Fitting a nanobody to the metal-dependent hydrolase YfiT

The surface covered by this nanobody on YfiT, a metal-dependent hydrolase from Priestia, is made mainly of strands and neighboring helices, with hydrophobic side chains lying among polar and charged ones. All structures and binding effects described here are computed predictions, not experimental findings.

The target sequence is: METTIVKLNEWVVKLPKKLEVLSEAEASNRPAPKKWSPKEIVGHLCDSAIHNLQRFINVQHEKNPCVLTPYKQDEWVELQHYQDTSMKEVVALWRSLNKQIASVLLHIPIEKHMYQFELGDGKFVSLQWLAKDYIAHLEHHIKQIDAQMPLGGKEDEKRT

The starting nanobody sequence is: QVQLQESGGGLVQPGGSLRLSCAASGFTFSDSDMSWVRQAPGKGLEVVSDIDGEEGDAYYADSVRGRFTISRDNAKNTLYLQMNSLKPEDTAVYYCAKMVPFFSGPGYTYRGPGTQVTVSS

Predicted complex (target, then binder):
Amino acid sequence: METTIVKLNEWVVKLPKKLEVLSEAEASNRPAPKKWSPKEIVGHLCDSAIHNLQRFINVQHEKNPCVLTPYKQDEWVELQHYQDTSMKEVVALWRSLNKQIASVLLHIPIEKHMYQFELGDGKFVSLQWLAKDYIAHLEHHIKQIDAQMPLGGKEDEKRT
Amino acid sequence: QVQLQESGGGLVQPGGSLRLSCAASGFTFSDSDMSWVRQAPGKGLEVVSDIDGEEGDAYYADSVRGRFTISRDNAKNTLYLQMNSLKPEDTAVYYCAKMVPFFSGPGYTYRGPGTQVTVSS
């Protein structure tokens, strides 16, 4: 659990700084008709934070195993209207939600780390593993944002 | 293809010990988070212990903490569960499981066919 919290706190500082270089036009640019813009990707991370904050809290006081209900991520991004919101505001929401997740995770006592979620079809995961998976999902989408940034992948050219 | 095969189960008296092994193939074992889960007769699955990829952190259900030890040998692609001070309540089929990140797959764990552990006088 400690490593997961350290990684999250580092991203709470690093991700807003990384995104400051994008103009609103760049942040709102969808690279293809069926792909999210960088702003919509950060919006999806806000939706992920909302759902997982509830999961991390609910498993601690509900009967075990707690049912893990998936959500419709495309519908959530569409209905949140992130494209009509400034990137600054979406990043502020993301940062606040993740500060609260870090606080919740920090206070989970060791005896609750192995509380279980039920996924259906006889599948289970532990609370500590789901928290680790939450960070892996965040990092996956940060790589997706990096791939959409205009200057990514260019090498420095040698002088003439 | 992911393949997991548990072994080392058997009949043991209360207070005894067993060591379970899980032979793994078809994936990069050293990068994978692994788990031991068990199913007592007429009960649902219970996650007993998790271990991170490589020599990462180990986690234990409260019912087994201090008695069970999870370990891995990445050179042999093998997961272990050392079970000491066994109790009748530990009677179950024990499964080795490979954890799959939700965003990278169909959102499920792979598990083997299991090995029976019976703790009885």

Residues are numbered sequentially along each chain, not by an antibody scheme. Each step mutates the current lead, the best design so far, and is judged against it.

Carrying V100M/Y108E, the binder forms a predicted interaction weaker than that of the starting design. Both mutations lie in CDR3, the third antigen-binding loop. Before and after, position 100 only grazes target Trp129 and position 108 only grazes target Lys123, so the new glutamate gains no salt bridge. These contacts do not explain the loss, and the pair is dropped.

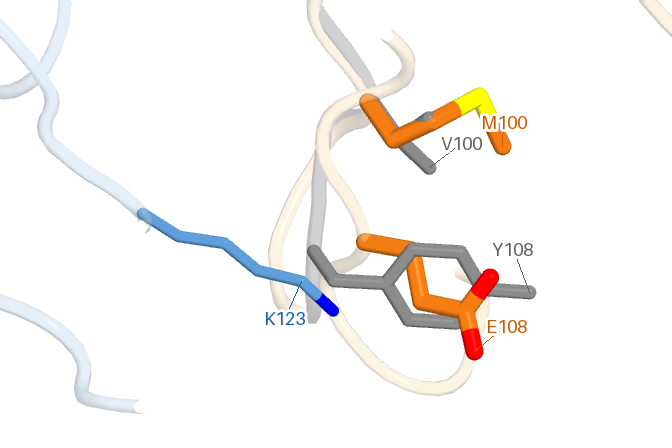
V100M/Y108E near target Lys123, with old side chains in gray, new ones in orange and target residues in blue. Here and below, any dashes link polar atoms that lie close in one sampled model; only those that persist from model to model count as bonds in the text.

With V100Y/T109E in place, the binder is predicted to underperform the current lead. In CDR3, tyrosine engages target Trp129 no more than valine does, and Glu109 gives up threonine's faint contacts with target Lys123 and Phe124. Binder Asp33 also loses its hydrogen bond to target Trp129, a possible indirect cost of either mutation. Neither is kept.

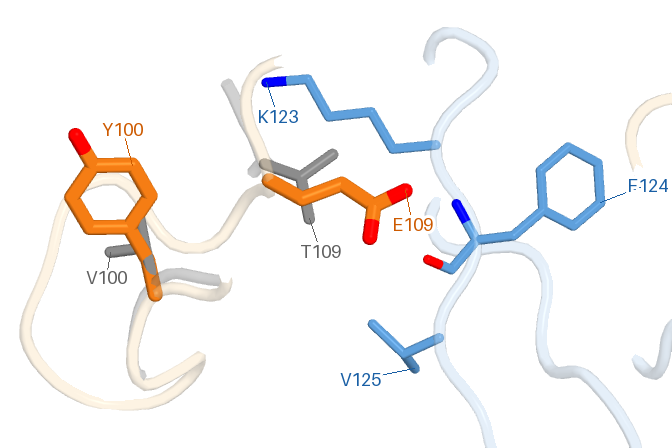
V100Y/T109E with target Lys123, Phe124 and Val125.

Carrying Y59N, the binder is expected to attach far less firmly. Tyr59 of CDR2 hydrogen-bonds to the backbone of target Met1 and rests against target Met114 and Gln128. With asparagine, the binder cannot be placed reliably. The short amide probably cannot supply the ring's reach or packing surface, and tyrosine stays.

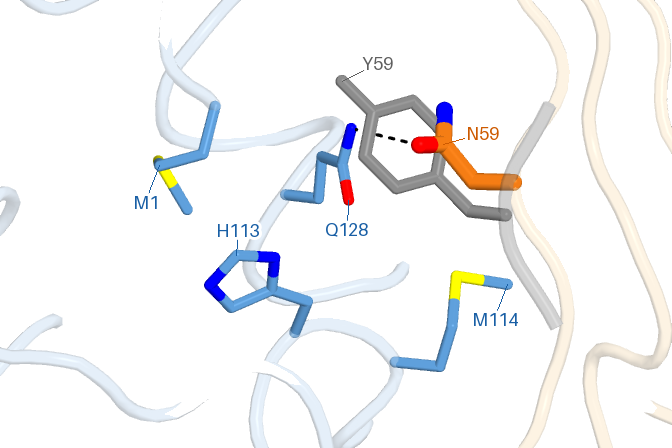
Y59N with target Met1, His113, Met114 and Gln128.

Under T109V, predicted binding is better. The binder's threonine brushes target Lys123 and Phe124, whereas valine makes no lasting contact, so the contacts do not account for the gain. Valine keeps the branched shape while exchanging a hydroxyl for a methyl group, which may suit the conformation of CDR3. This variant becomes the current lead.

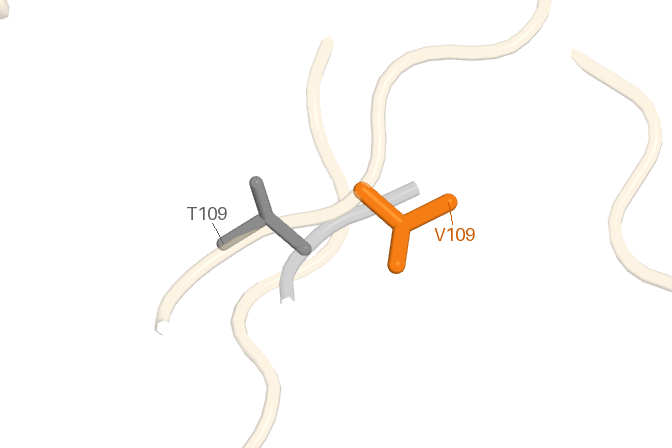
T109V, with the old binder laid onto the new pose and no target residue close enough to draw.

Taken together, E55D/F102G appear to disfavor binding in the model. In CDR2, Asp55 replaces glutamate's packing against target Thr3 with a hydrogen bond. In CDR3, Gly102 keeps the backbone hydrogen bond to target Asp133 but loses phenylalanine's packing against target Leu68, Leu119, Trp129, Leu130 and Asp133. Uncovering this largely hydrophobic patch is the likelier cost, although the step does not separate the mutations. The lead is unchanged.

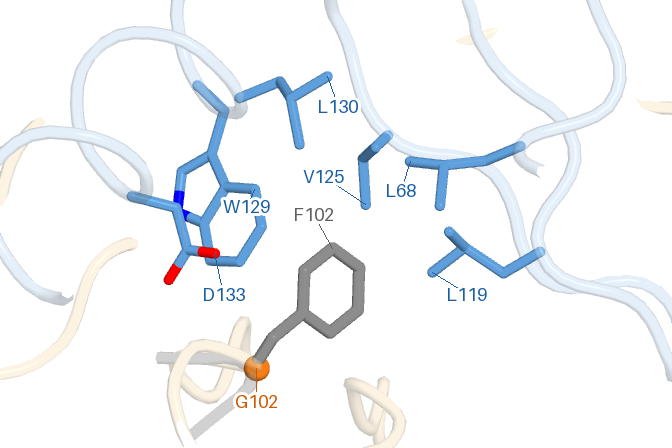
F102G with target Leu68, Leu119, Val125, Trp129, Leu130 and Asp133.

With F102L present, the binder's hold is expected to stay about the same. Leucine retains the backbone hydrogen bond and the packing against target Trp129 and Asp133, but loses the target's leucines, and binder Asp52 stops packing against target Lys132. A smaller hydrophobic side chain thus seems sufficient at 102. With no clear gain, the lead keeps phenylalanine.

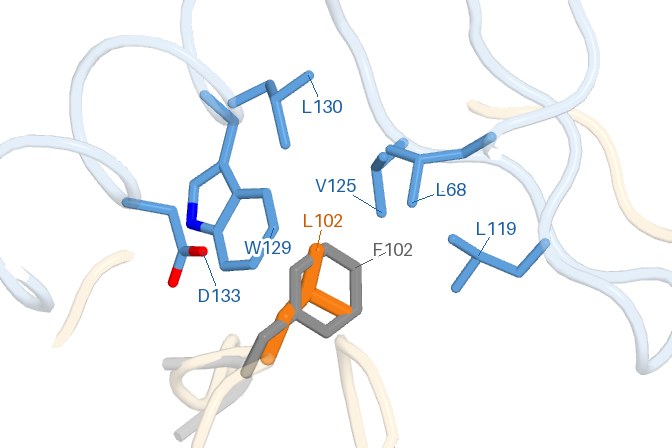
F102L with target Leu68, Leu119, Val125, Trp129, Leu130 and Asp133.

Carrying E54D, the binder forms a weaker computed interaction than the current lead. Glu54 of CDR2 just reaches target Lys7, while aspartate has no persistent partner. The charge is the same, but a side chain one methylene shorter may hold it too far from the lysine. Glutamate is retained.

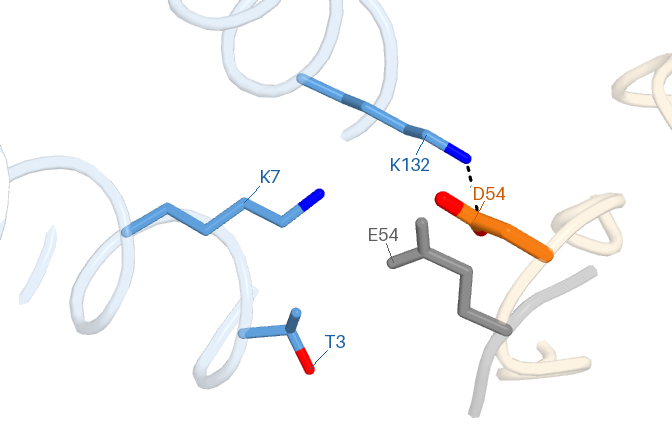
E54D with target Thr3, Lys7 and Lys132.

With V100K/G107Y in place, the binder is predicted to underperform the current lead by a wide margin. In CDR3, Tyr107 adds packing against target Lys123 that glycine lacks, and Lys100, like valine, only skims target Trp129. Elsewhere, binder Phe102 loses packing against target Leu130 and Asp133, as does binder Asp52 against target Lys132. The pair seems to add a peripheral contact at the expense of central ones, and is discarded.

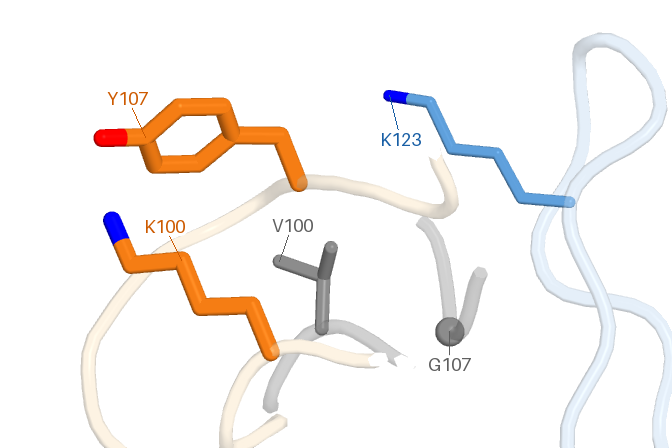
V100K/G107Y near target Lys123, with the old binder laid onto the new pose.

Carrying M99P/Y108N, the binder is expected to attach more firmly. Pro99 lies against target Trp129 as methionine does, and its ring may stiffen CDR3. Asn108 hydrogen-bonds to target Lys123, against which the lead's tyrosine only packs, and an amide oxygen is a natural partner for a lysine. Either change could be responsible, and both join T109V in the current lead.

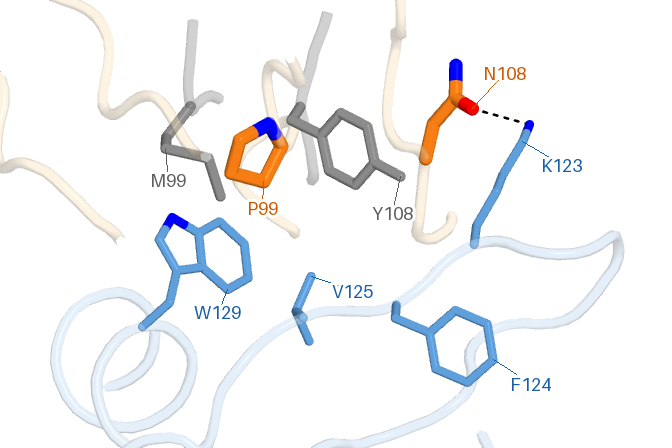
M99P/Y108N with target Lys123, Phe124, Val125 and Trp129.

Under Y59K, predicted binding is far worse. The binder's tyrosine packs against target Met1, Met114 and Gln128 and bonds to the Met1 backbone, whereas the lysine variant finds no dependable binding position. Lysine is long but flexible and charged. Together with Y59N, this suggests that the site prefers a flat ring with a polar tip, and Tyr59 remains.

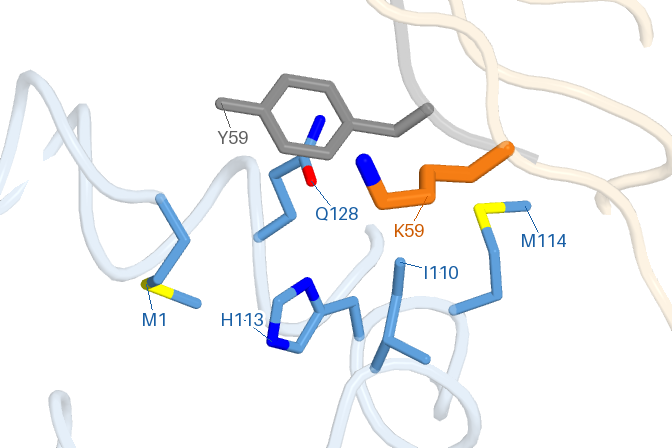
Y59K with target Met1, Ile110, His113, Met114 and Gln128.

Taken together, P99F/F102K appear to disfavor binding strongly in the model. The binder's placement becomes uncertain, so new contacts cannot be assigned. Phenylalanine removes proline's backbone constraint beside target Trp129, and lysine brings a charge to a position that faces target Leu68, Leu119 and Leu130. Burying that charge would plausibly be costly, but either mutation may contribute. Both are rejected.

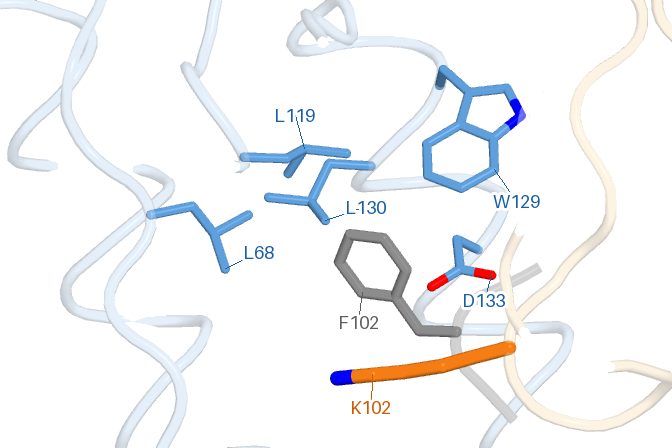
F102K with target Leu68, Leu119, Trp129, Leu130 and Asp133.

With F102G/V109T present, the binder's hold is expected to loosen greatly. In the lead, Phe102 covers the hydrophobic patch and Val109 now packs against target Lys123. The variant yields no trustworthy complex. Removing the side chain at 102 while reversing an earlier favorable mutation probably compounds the damage, and the lead stands.

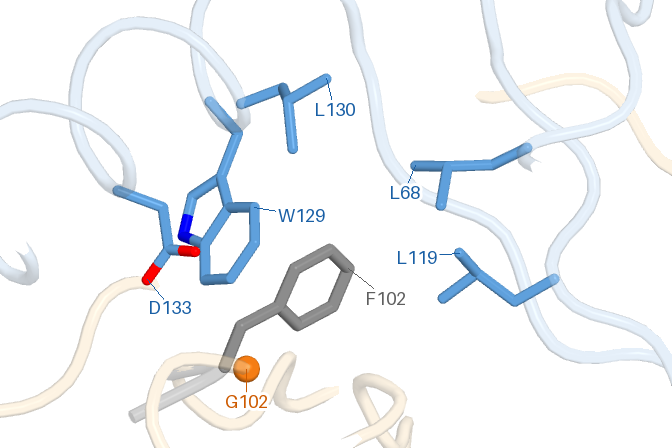
F102G with target Leu68, Leu119, Trp129, Leu130 and Asp133.

Carrying D52P/V100L, the binder forms a far weaker predicted interaction than the current lead. Asp52 of CDR2 packs against target Lys132 and forms a salt bridge with it, while binder Val100 hardly meets target Trp129. The variant's binding geometry is unresolved. Proline removes the charge and may distort CDR2, making it the likelier cause, though leucine's part is unknown. The pair is dropped.

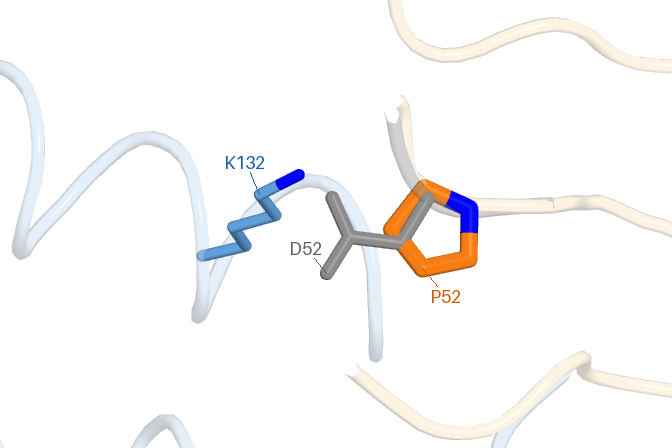
D52P near target Lys132, with the variant laid onto the earlier design's pose.

With E55H/P99Y in place, the binder is predicted to underperform the current lead. Its His55, like glutamate, makes only glancing contact with target Thr3. Its Tyr99 packs against target Val125 as well as Trp129, but binder Asp52 loses its packing against target Lys132. Proline's constraint may be worth more than the added surface, though histidine could also contribute. Neither is carried forward.

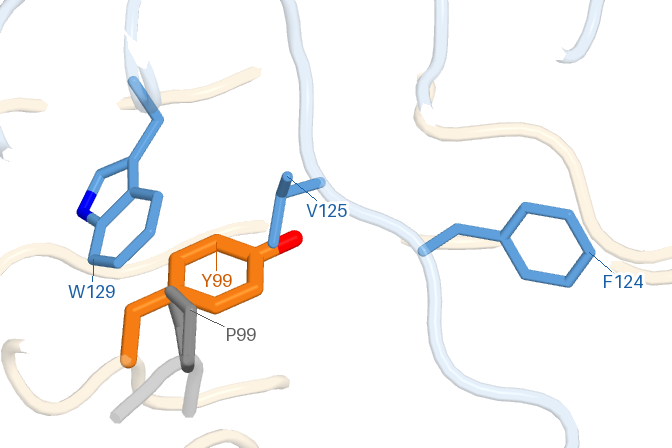
P99Y with target Phe124, Val125 and Trp129.

Carrying D57Y/N108V, the binder is expected to attach much less firmly. Asp57 of CDR2 hydrogen-bonds to target Thr3, whereas tyrosine merely brushes target Glu2 and Thr3. Binder Val108 loses asparagine's hydrogen bond to target Lys123 and gains no stable contact, and binder Asp52 again loses packing against target Lys132. The lost polar pairings probably contribute, and the lead is unchanged.

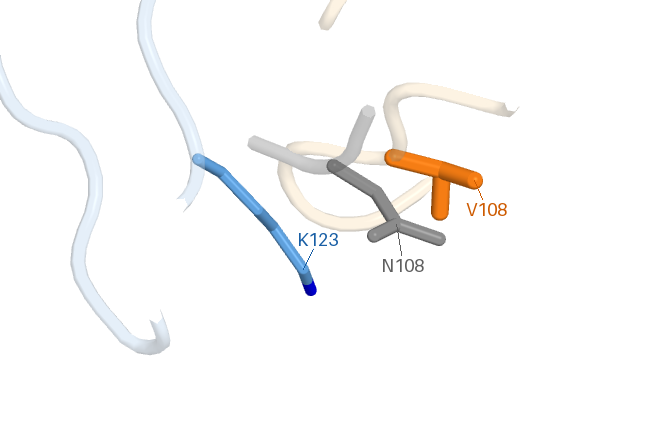
N108V near target Lys123.

Under E55D/F102L, predicted binding is better. Binder Asp55 turns a marginal contact with target Thr3 into a hydrogen bond. Binder Leu102 gives up target Leu68 and Leu130 but keeps Leu119, Trp129 and Asp133, along with the backbone hydrogen bond, and binder Tyr59 gains packing against target His113. Since F102L alone is roughly neutral in an earlier lead, Asp55 may supply the gain, provided 102 keeps a hydrophobic side chain, but no step isolates it. Both mutations enter the lead.

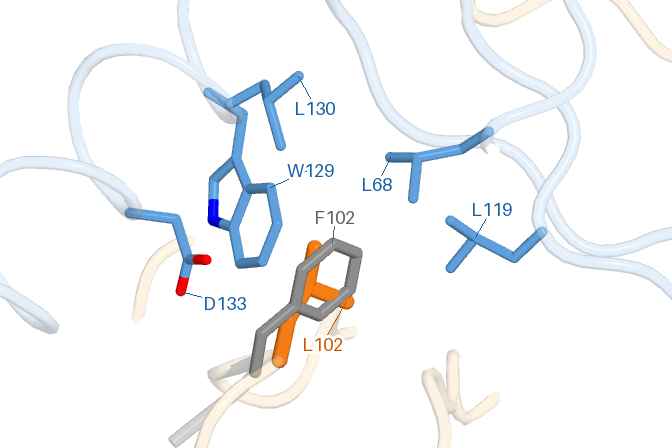
F102L with target Leu68, Leu119, Trp129, Leu130 and Asp133.

Taken on its own, F103Y appears to be about binding-neutral in the model. Either ring at this CDR3 position lies against target Ala136, His137 and His140, and the added hydroxyl makes no hydrogen bond to the target. The shared ring presumably does the work, and phenylalanine is kept.

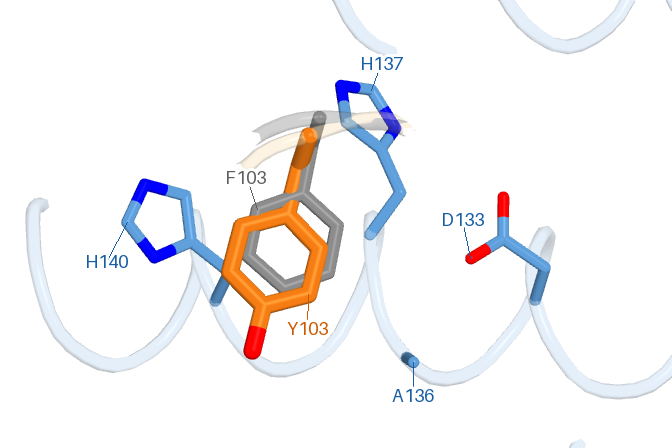
F103Y with target Asp133, Ala136, His137 and His140.

The best design overall carries E55D/M99P/F102L/Y108N/T109V. It is predicted to bind far better than the starting nanobody, and its interface is modelled with confidence.

Its sequence is: QVQLQESGGGLVQPGGSLRLSCAASGFTFSDSDMSWVRQAPGKGLEVVSDIDGEDGDAYYADSVRGRFTISRDNAKNTLYLQMNSLKPEDTAVYYCAKPVPLFSGPGNVYRGPGTQVTVSS

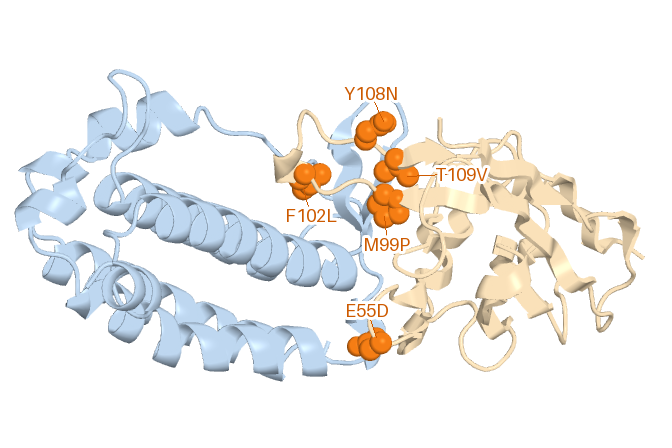
The whole final complex, with the target in pale blue, the binder in pale orange and the side chains changed by E55D/M99P/F102L/Y108N/T109V as orange spheres.

The predictions favor a binder whose CDR3 covers the target's hydrophobic surface. This means leucine or phenylalanine at 102 against target Leu119 and Trp129, with a backbone hydrogen bond to target Asp133, and an aromatic ring at 103 against target His137 and His140. They also favor valine at 109, and Pro99 combined with Asn108, which bonds to target Lys123.

Around this patch, the favored binder keeps Tyr59 and offers acidic side chains: Asp33 and Asp52 for target Lys132, the longer Glu54 for target Lys7, and Asp55 for target Thr3. Its Asp50 hydrogen-bonds to target Ser126 and Gln128, and its framework residues Leu45 and Val47 pack against target Phe124 and make backbone hydrogen bonds to target Gln116. The case for binder positions 33, 45, 47 and 50 rests on modelled contacts alone.

The predictions argue against asparagine or lysine at binder position 59 and a shorter acid at 54. On the weaker evidence of paired mutations, they also disfavor glycine or lysine at 102, proline at 52, aromatic rings at 99, larger residues at 100, and the loss of hydrogen bonds at 57 and 108. Extra bulk at the edge of the interface is best avoided when it displaces established contacts.